Target, the Gp37 protein from Lentisphaerota: MSEVLKLAEAVTAELAEYNAELLFYPEFELRDLETMKVAVVPVATEYKTLSRASHEELLKVQIGFMKRGIEDELPELLHTVERIGLGFLNKKLAGAICIGVGYNPIYSPEHLRERRQFTSVMELTFKQIR

Starting design, a 75-residue minibinder: SESMLMQMLRNAATFRIYVTFFMLNAKAEGNEEMIERGRELLERMLAEGSDEVAEELVEEFMDLEDEFEEELEAQ

Modelled complex:
């Protein structure tokens, strides 16, 4: 099993309280449609050159968050997503440590304005532990 | 000019997340046609095997989202 897939599985397990689902397998089960939905996607393994003789392995995982039909919930949803992201920073999972948390976007103005939908995408960057 | 959403959807992982959420929304409405159309977009993206999603595929998805929303507003 690839390292990034193992990491994505561990991230999904960390988000079990949100019923997070891993989006790697060919079939995706459509479950509970009334709460915030959380989807985890393994993205990539990247190699970053540190010197002529060494490199750093970076593992990237994305987490999508969605809730439909929101009214006054945006501040609470933003707080929740930010808290989840901070909870990963410096966490060790599947032999790697989270060294970065970013959002692109933290919410979609287009989805909010046009569909009354909160949509957020978080990217976690992990560094392999030797 | 290209919208921020279009730019974000060029990333394959982001595209997969957004289309999956669309299909969940369609399921909540009992709209099997929209579920199947979303699935077809995902299958085409995965068949390409690229980290970057073709502009045409992104445009098709955004049009599909608009079509779905218009159907909901007409009810």
């Amino acid at each position: 099993m690839s390292e990034v897939l193992k990491l994505a599985e561990a991230v999904t397990a960390e988000l079990a309280e949100y019923n997070a689902e891993l989006l790697f397998y060919p079939e995706f089960e459509l479950r509970d449609l009334e709460t915030m939905k959380v989807a985890v996607v393994p993205v990539a393994t990247e190699y970053k050159t540190l010197s002529r003789a060494s490199h750093e392995e970076l593992l990237k995982v994305q987490i999508g968050f969605m809730k439909r039909g929101i009214e006054d919930e945006l501040p609470e949803l933003l707080h929740t997503v930010e808290r989840i992201g901070l909870g990963f920073l410096n966490k060790k999972l599947a032999g790697a440590i989270c060294i970065g948390v970013g959002y692109n976007p933290i919410y979609s103005p287009e989805h909010l304005r046009e569909r009354r939908q909160f949509t957020s995408v978080m990217e976690l960057t992990f560094k392999q532990i030797r | 000019s290209e919208s921020m959403l279009m730019q974000m959807l060029r990333n394959a992982a982001t595209f997969r997340i957004y289309v999956t959420f669309f299909m969940l929304n369609a399921k909540a409405e009992g709209n099997e046609e929209m579920i199947e159309r979303g699935r077809e977009l995902l299958e085409r993206m995965l068949a390409e095997g690229s980290d970057e999603v073709a502009e045409e595929l992104v445009e098709e998805f955004m049009d599909l989202e608009d079509e779905f929303e218009e159907e909901l507003e007409a009810q």

The site is a stretch of the target's strands carrying Ala39, Val41, Gln62, Gly64, Met66 and Val121, bordered by loop residues such as Leu23 and Leu30 and a helix bearing His111 and Arg115. The binder lays helix 2 across the strands, while helices 1 and 4 reach the target's helix. Every structure and effect on binding described here comes from computation rather than experiment.

Problem: What happens with N11E/K27F, in a binder loop and helix 2?

Solution: Predicted binding is essentially unchanged, so the starting design remains the current lead. Binder Phe27 meets target Leu30, where lysine had no lasting contact. Binder Glu11 hydrogen-bonds to target Gln62, which asparagine only grazed, but sits near target Glu123, so repulsion may offset the gains.

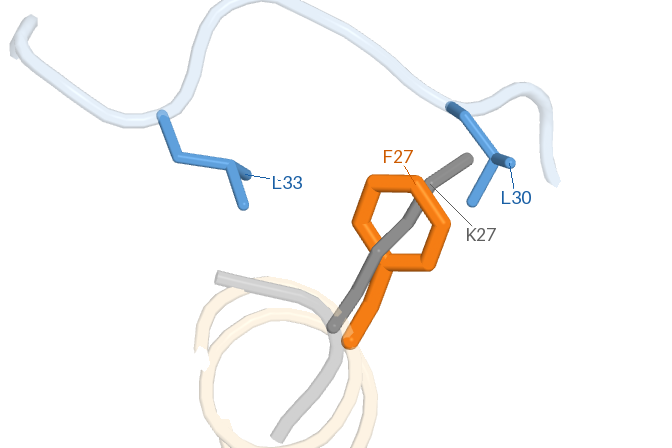
K27F beside target Leu30 and Leu33, with the old side chain gray, the new one orange and target residues blue. In every panel, a dashed line is a polar contact in that particular model; some don't hold up in repeat predictions, and the text doesn't count them.

Problem: How does I17T/D66Q, in helices 2 and 4, fare?

Solution: Predicted binding is weaker. Binder Ile17 rests on target Val41 and Gly64, which the smaller, more polar threonine hardly reaches. Binder Gln66 also gives up aspartate's salt bridge to target Arg115. Either loss could matter.

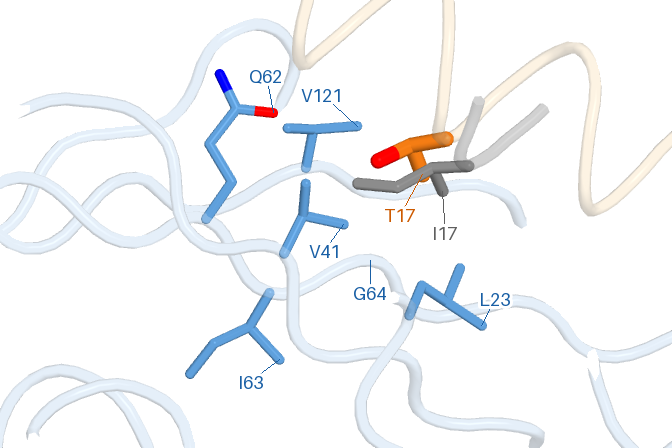
I17T among target Val41, Gln62, Gly64 and Val121.

Problem: What about Y18D/L72V, in the same helices?

Solution: This design reduces predicted binding. The ring of binder Tyr18 lies against target His111 and Thr119, whereas a short, charged aspartate only skims them. That seems the likelier cause, since binder position 72 loses just a glancing contact with target Arg68.

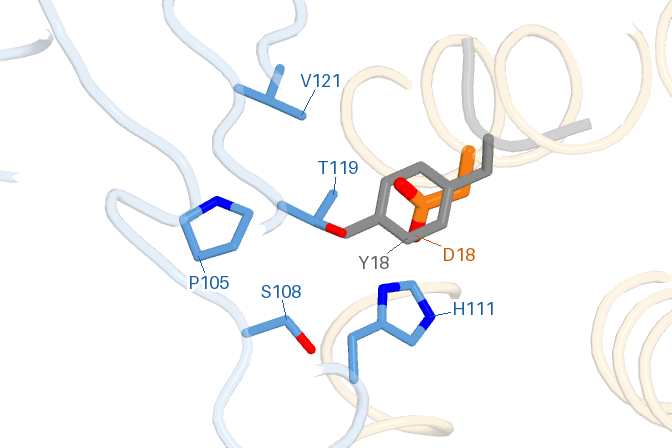
Y18D with target His111, Thr119 and Val121.

Problem: Both replacements in F21P/L24R fall in helix 2. What follows?

Solution: Predicted binding is far weaker, and the binder cannot be placed reliably. In the current lead, binder Phe21 covers target Ala39, Gly64, Phe65 and Met66, and binder Leu24 nestles against target Phe28, Leu30, Leu33 and Lys37. Proline may distort the helix, and arginine may repel that lysine.

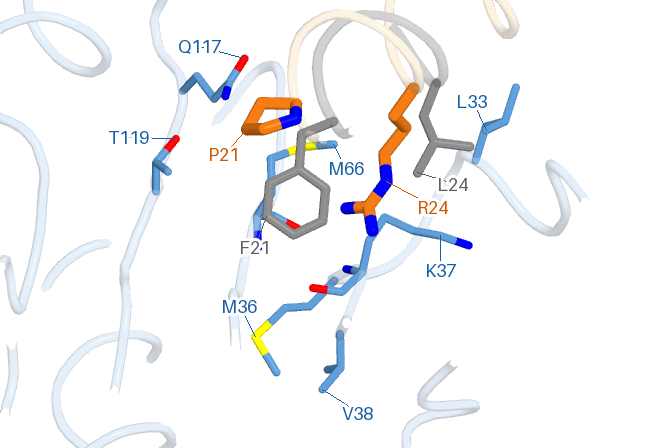
F21P/L24R laid onto the earlier design's pose, near target Leu33, Lys37 and Met66.

Problem: What does L5N/A13Q do in helices 1 and 2?

Solution: It leaves predicted binding about level. Binder Asn5 hydrogen-bonds to target Glu110, which leucine leaned on, and binder Gln13 reaches target Val41 and Val43 more fully than alanine. Binder Asp66, however, loses its salt bridge to target Arg115 and nears Glu110, perhaps cancelling any benefit.

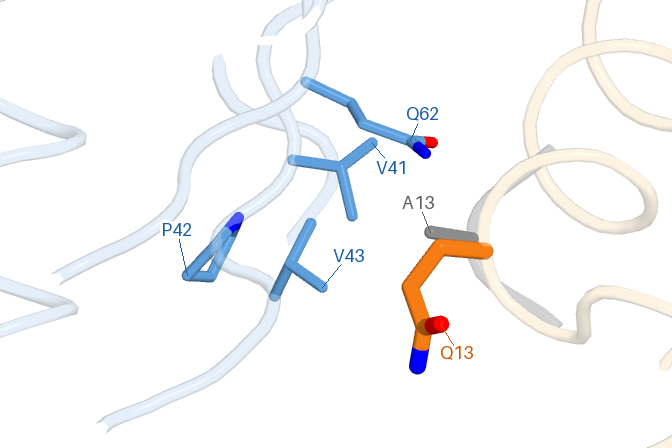
A13Q beside target Val41, Val43 and Gln62.

Problem: Where does F21M/E65Q, in helices 2 and 4, take us?

Solution: Predicted binding is greatly reduced, with no dependable placement to inspect. Flexible methionine may be a poor substitute for the flat ring of binder Phe21, and neutral glutamine cannot reproduce binder Glu65's salt bridge to target Arg115. The effects cannot be separated.

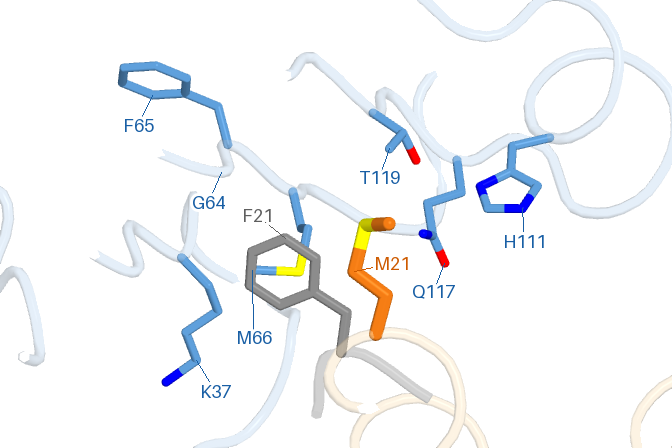
F21M with target Gly64, Phe65 and Met66.

Problem: How does R16K/E69H, again in helices 2 and 4, compare?

Solution: Predicted binding is improved, and this becomes the current lead. Binder Lys16 keeps arginine's hydrogen bonds to the backbone of target Leu23 and Phe24, while trading packing against Phe24 for Val41. Like glutamate, binder His69 touches target Arg115, but it adds a hydrogen bond there and contact with Glu114. Either replacement may fit its surroundings more closely.

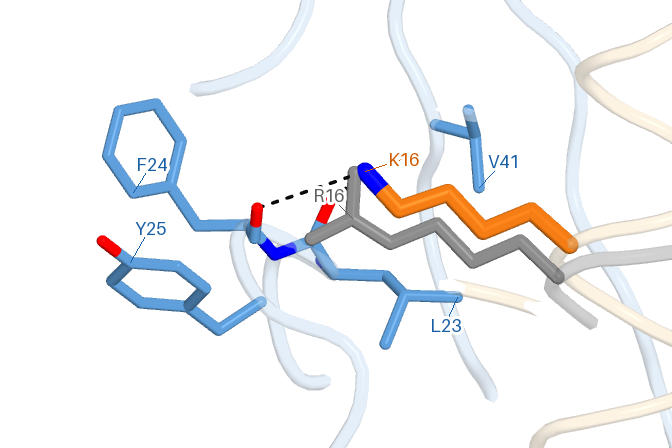
R16K near target Leu23, Phe24 and Val41.

Problem: What do you expect from T14M/D66Q, in those same helices?

Solution: The result is weaker predicted binding. Binder Met14 gains target Val121 and keeps a backbone hydrogen bond with target Gln62, but loses threonine's side-chain bond to it, a plausible cost. Binder position 66 loses only a faint touch on target Arg115, while binder Tyr18 slips off target Thr119.

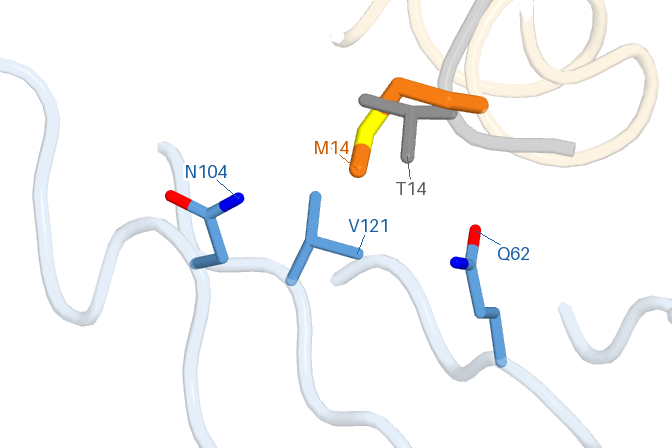
T14M with target Gln62, Asn104 and Val121.

Problem: E2M/F21L alters the binder's N-terminal loop and helix 2. What is the effect?

Solution: Predicted binding falls sharply. Binder position 2 stays clear of the target, which points toward position 21. Leucine there retains target Gly64, Phe65 and Met66 but misses Ala39, and binder Ala13 loses contacts too. Hydrophobicity alone apparently cannot replace the ring's shape.

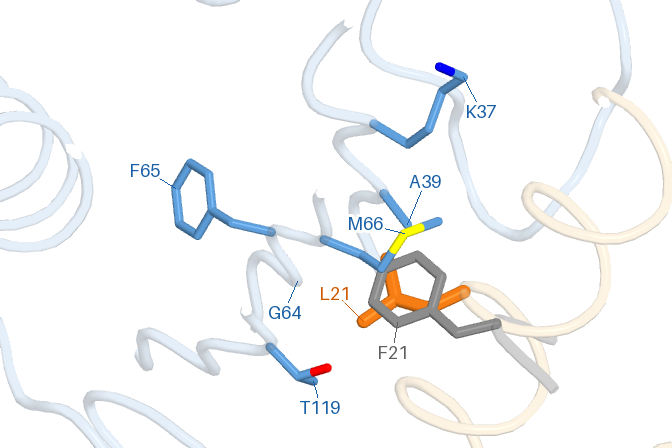
F21L over target Ala39, Gly64, Phe65 and Met66.

Problem: And I17V/L46M, in helices 2 and 3?

Solution: Predicted binding is reduced. Binder Ile17 fits against target Val41, Gln62, Gly64 and Val121, and valine, one carbon smaller, probably underfills that space. Binder Met46 also drops leucine's contact with target Pro26, so the cost may be shared.

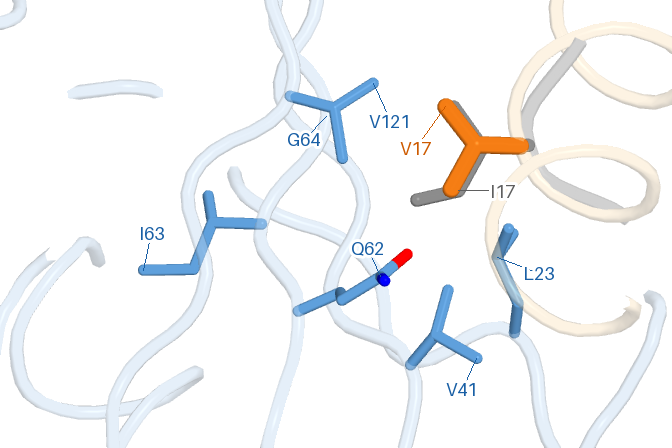
I17V among target Val41, Gly64 and Val121.

Problem: What comes of N11Q/L24E, in a loop and helix 2?

Solution: Stronger predicted binding makes this the current lead. Binder Leu24 lay against target Phe28, Leu30 and Met66. Glutamate keeps Leu30 and forms salt bridges with target Arg31 and Lys37, an attraction that may outweigh nearby target Glu21. Binder Gln11 may also help, turning asparagine's light touch on target Gln62 into a hydrogen bond without adding charge.

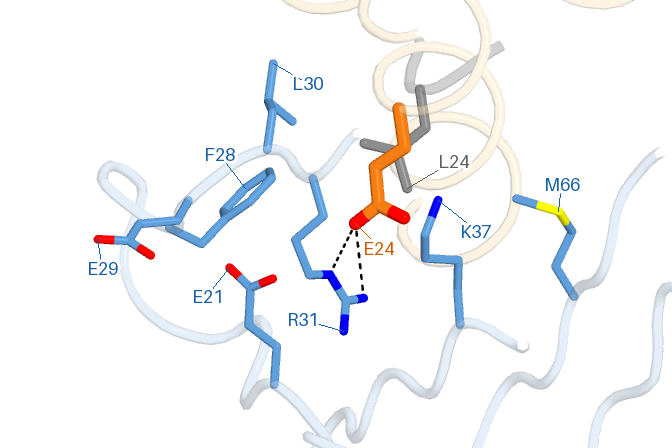
L24E with target Glu21, Leu30, Arg31 and Lys37.

Problem: How does L9Q/K16L, in helices 1 and 2, turn out?

Solution: It improves predicted binding and becomes the current lead. Binder position 9 remains off the interface. Binder Leu16 gives up lysine's hydrogen bond to the backbone of target Leu23 but still lies against Leu23 and Val41, nonpolar neighbors that may suit it better. Elsewhere, binder Glu2 gains target Asn104 and binder Met4 gains target Glu110 and His111, while binder Met8 disengages and binder Glu24 loses its salt bridge to target Arg31.

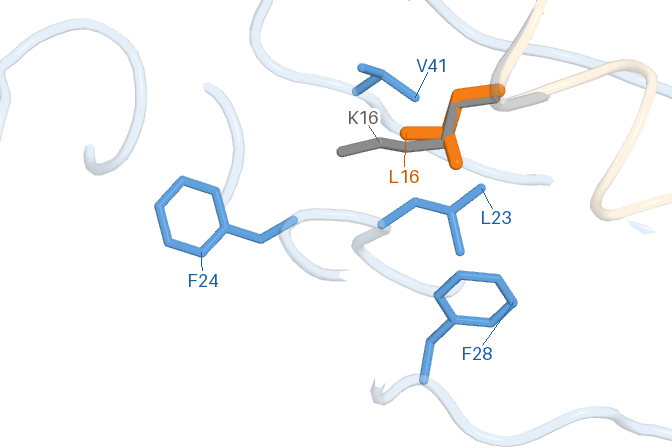
K16L beside target Leu23, Phe24 and Val41.

Problem: What happens when R10S/L42I changes helices 1 and 3?

Solution: Predicted binding weakens. Unlike arginine, binder Ser10 hydrogen-bonds to target Gln62 and Glu123, and binder Ile42 meets target Pro26 where leucine brushed Phe28. Yet the binder shifts, and its Glu2 and Met4 lose their contacts, which may outweigh the additions.

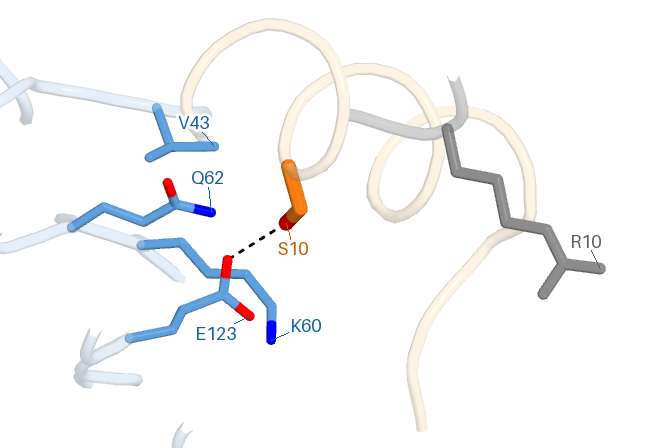
R10S near target Gln62 and Glu123, with the old binder laid onto the new pose.

Problem: What about M8A/E24H, in helices 1 and 2?

Solution: This pair lowers predicted binding. Binder position 8 has no stable contact either way. Binder His24 stays against target Leu30 and Lys37 and hydrogen-bonds to target Glu21, but lacks glutamate's salt bridge to Lys37. The missing charge may be responsible, though binder Glu2 and Met4 also detach.

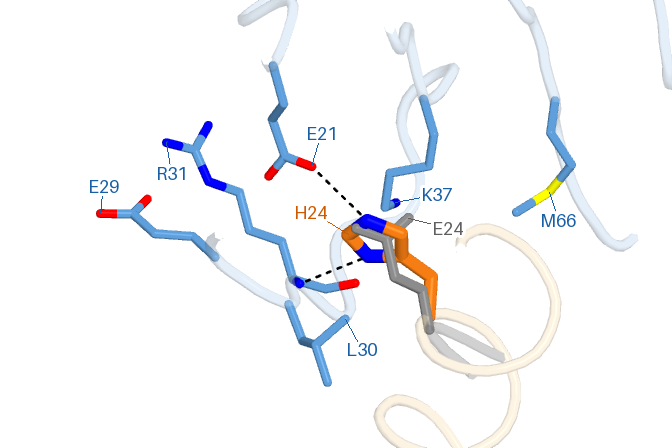
E24H with target Glu21, Leu30, Arg31 and Lys37.

Problem: How does E29W/H69Q, in helices 2 and 4, fare?

Solution: Predicted binding is much weaker. Binder Trp29 cannot keep glutamate's salt bridge to target Arg68. Binder Gln69 only grazes target Glu114 and Arg115, where histidine bonded to the former's backbone and rested on the latter. Binder Glu24's salt bridge to target Lys37 also goes, so the losses probably accumulate.

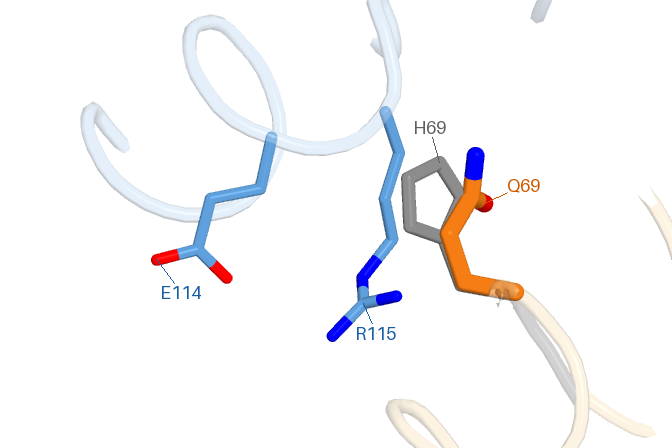
H69Q beside target Glu114 and Arg115.

Problem: What does A13E/D66T do in the same helices?

Solution: Predicted binding drops steeply. Binder Glu13 contacts target Val41 and Val43 as alanine did, but puts a charge on a nonpolar patch. Binder Thr66 forfeits aspartate's salt bridge to target Arg115. Since L5N/A13Q tolerated both glutamine at 13 and loss of that bridge, the new charge is a reasonable suspect.

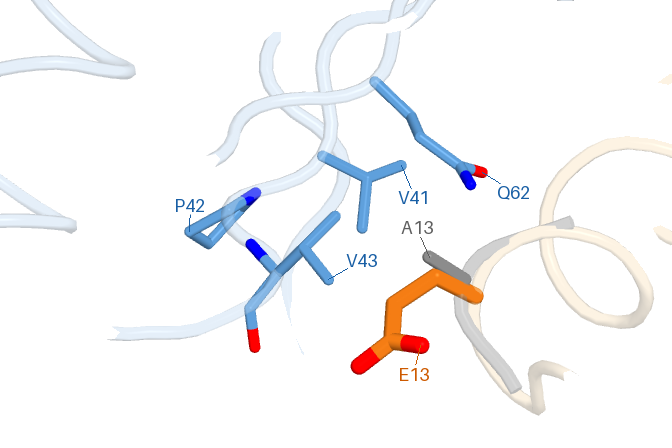
A13E with target Val41, Val43 and Gln62.

Problem: What follows from S1M/F21Y, at the binder's N-terminus and in helix 2?

Solution: Predicted binding is greatly reduced. Neither residue at binder position 1 engages the target. Binder Tyr21 leaves target Ala39, Gly64 and Phe65 for Leu33, Lys67 and Gln117, and hydrogen-bonds to the backbone of target Arg68. Its hydroxyl may not fit where phenylalanine sat.

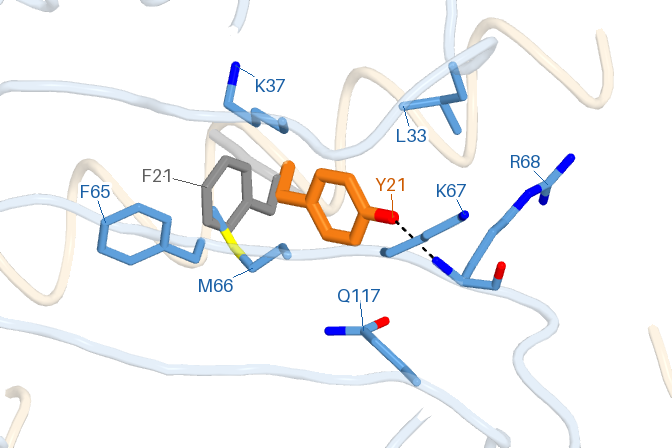
F21Y among target Leu33, Met66, Arg68 and Gln117.

The best design overall carries L9Q/N11Q/R16L/L24E/E69H, and its predicted binding is far stronger than the starting design's, with a confidently modelled interface.

Final sequence: SESMLMQMQRQAATFLIYVTFFMENAKAEGNEEMIERGRELLERMLAEGSDEVAEELVEEFMDLEDEFHEELEAQ

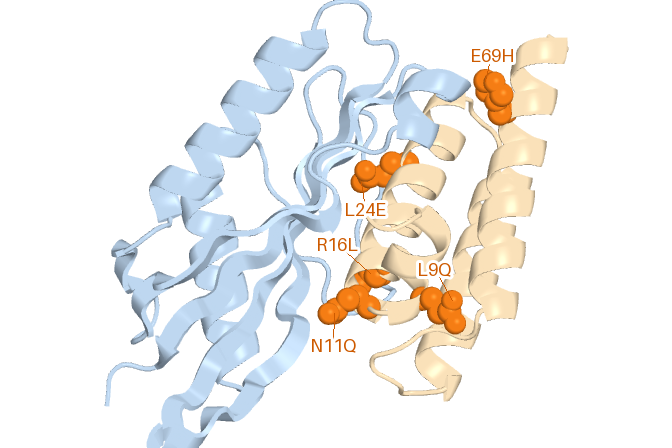
The final complex, with the target pale blue, the binder pale orange and side chains that differ from the start as orange spheres.

What does this target want? The predictions favor a largely nonpolar face on binder helix 2: Phe21 over target Ala39 and Gly64, Ile17 and Leu16 by target Val41, and Tyr18 against target His111. Around it they favor polar partners: binder Thr14 for target Gln62, binder Glu24 for target Lys37, binder Glu29 for target Arg68, and binder His69 and perhaps Asp66 for target Arg115.

Because replacements came in pairs, each preference is an inference. With that caution, the predictions argue against replacing binder Phe21, even with leucine or tyrosine, shrinking binder positions 17 or 18, placing an acid at 13, or removing the acids at 24 and 29.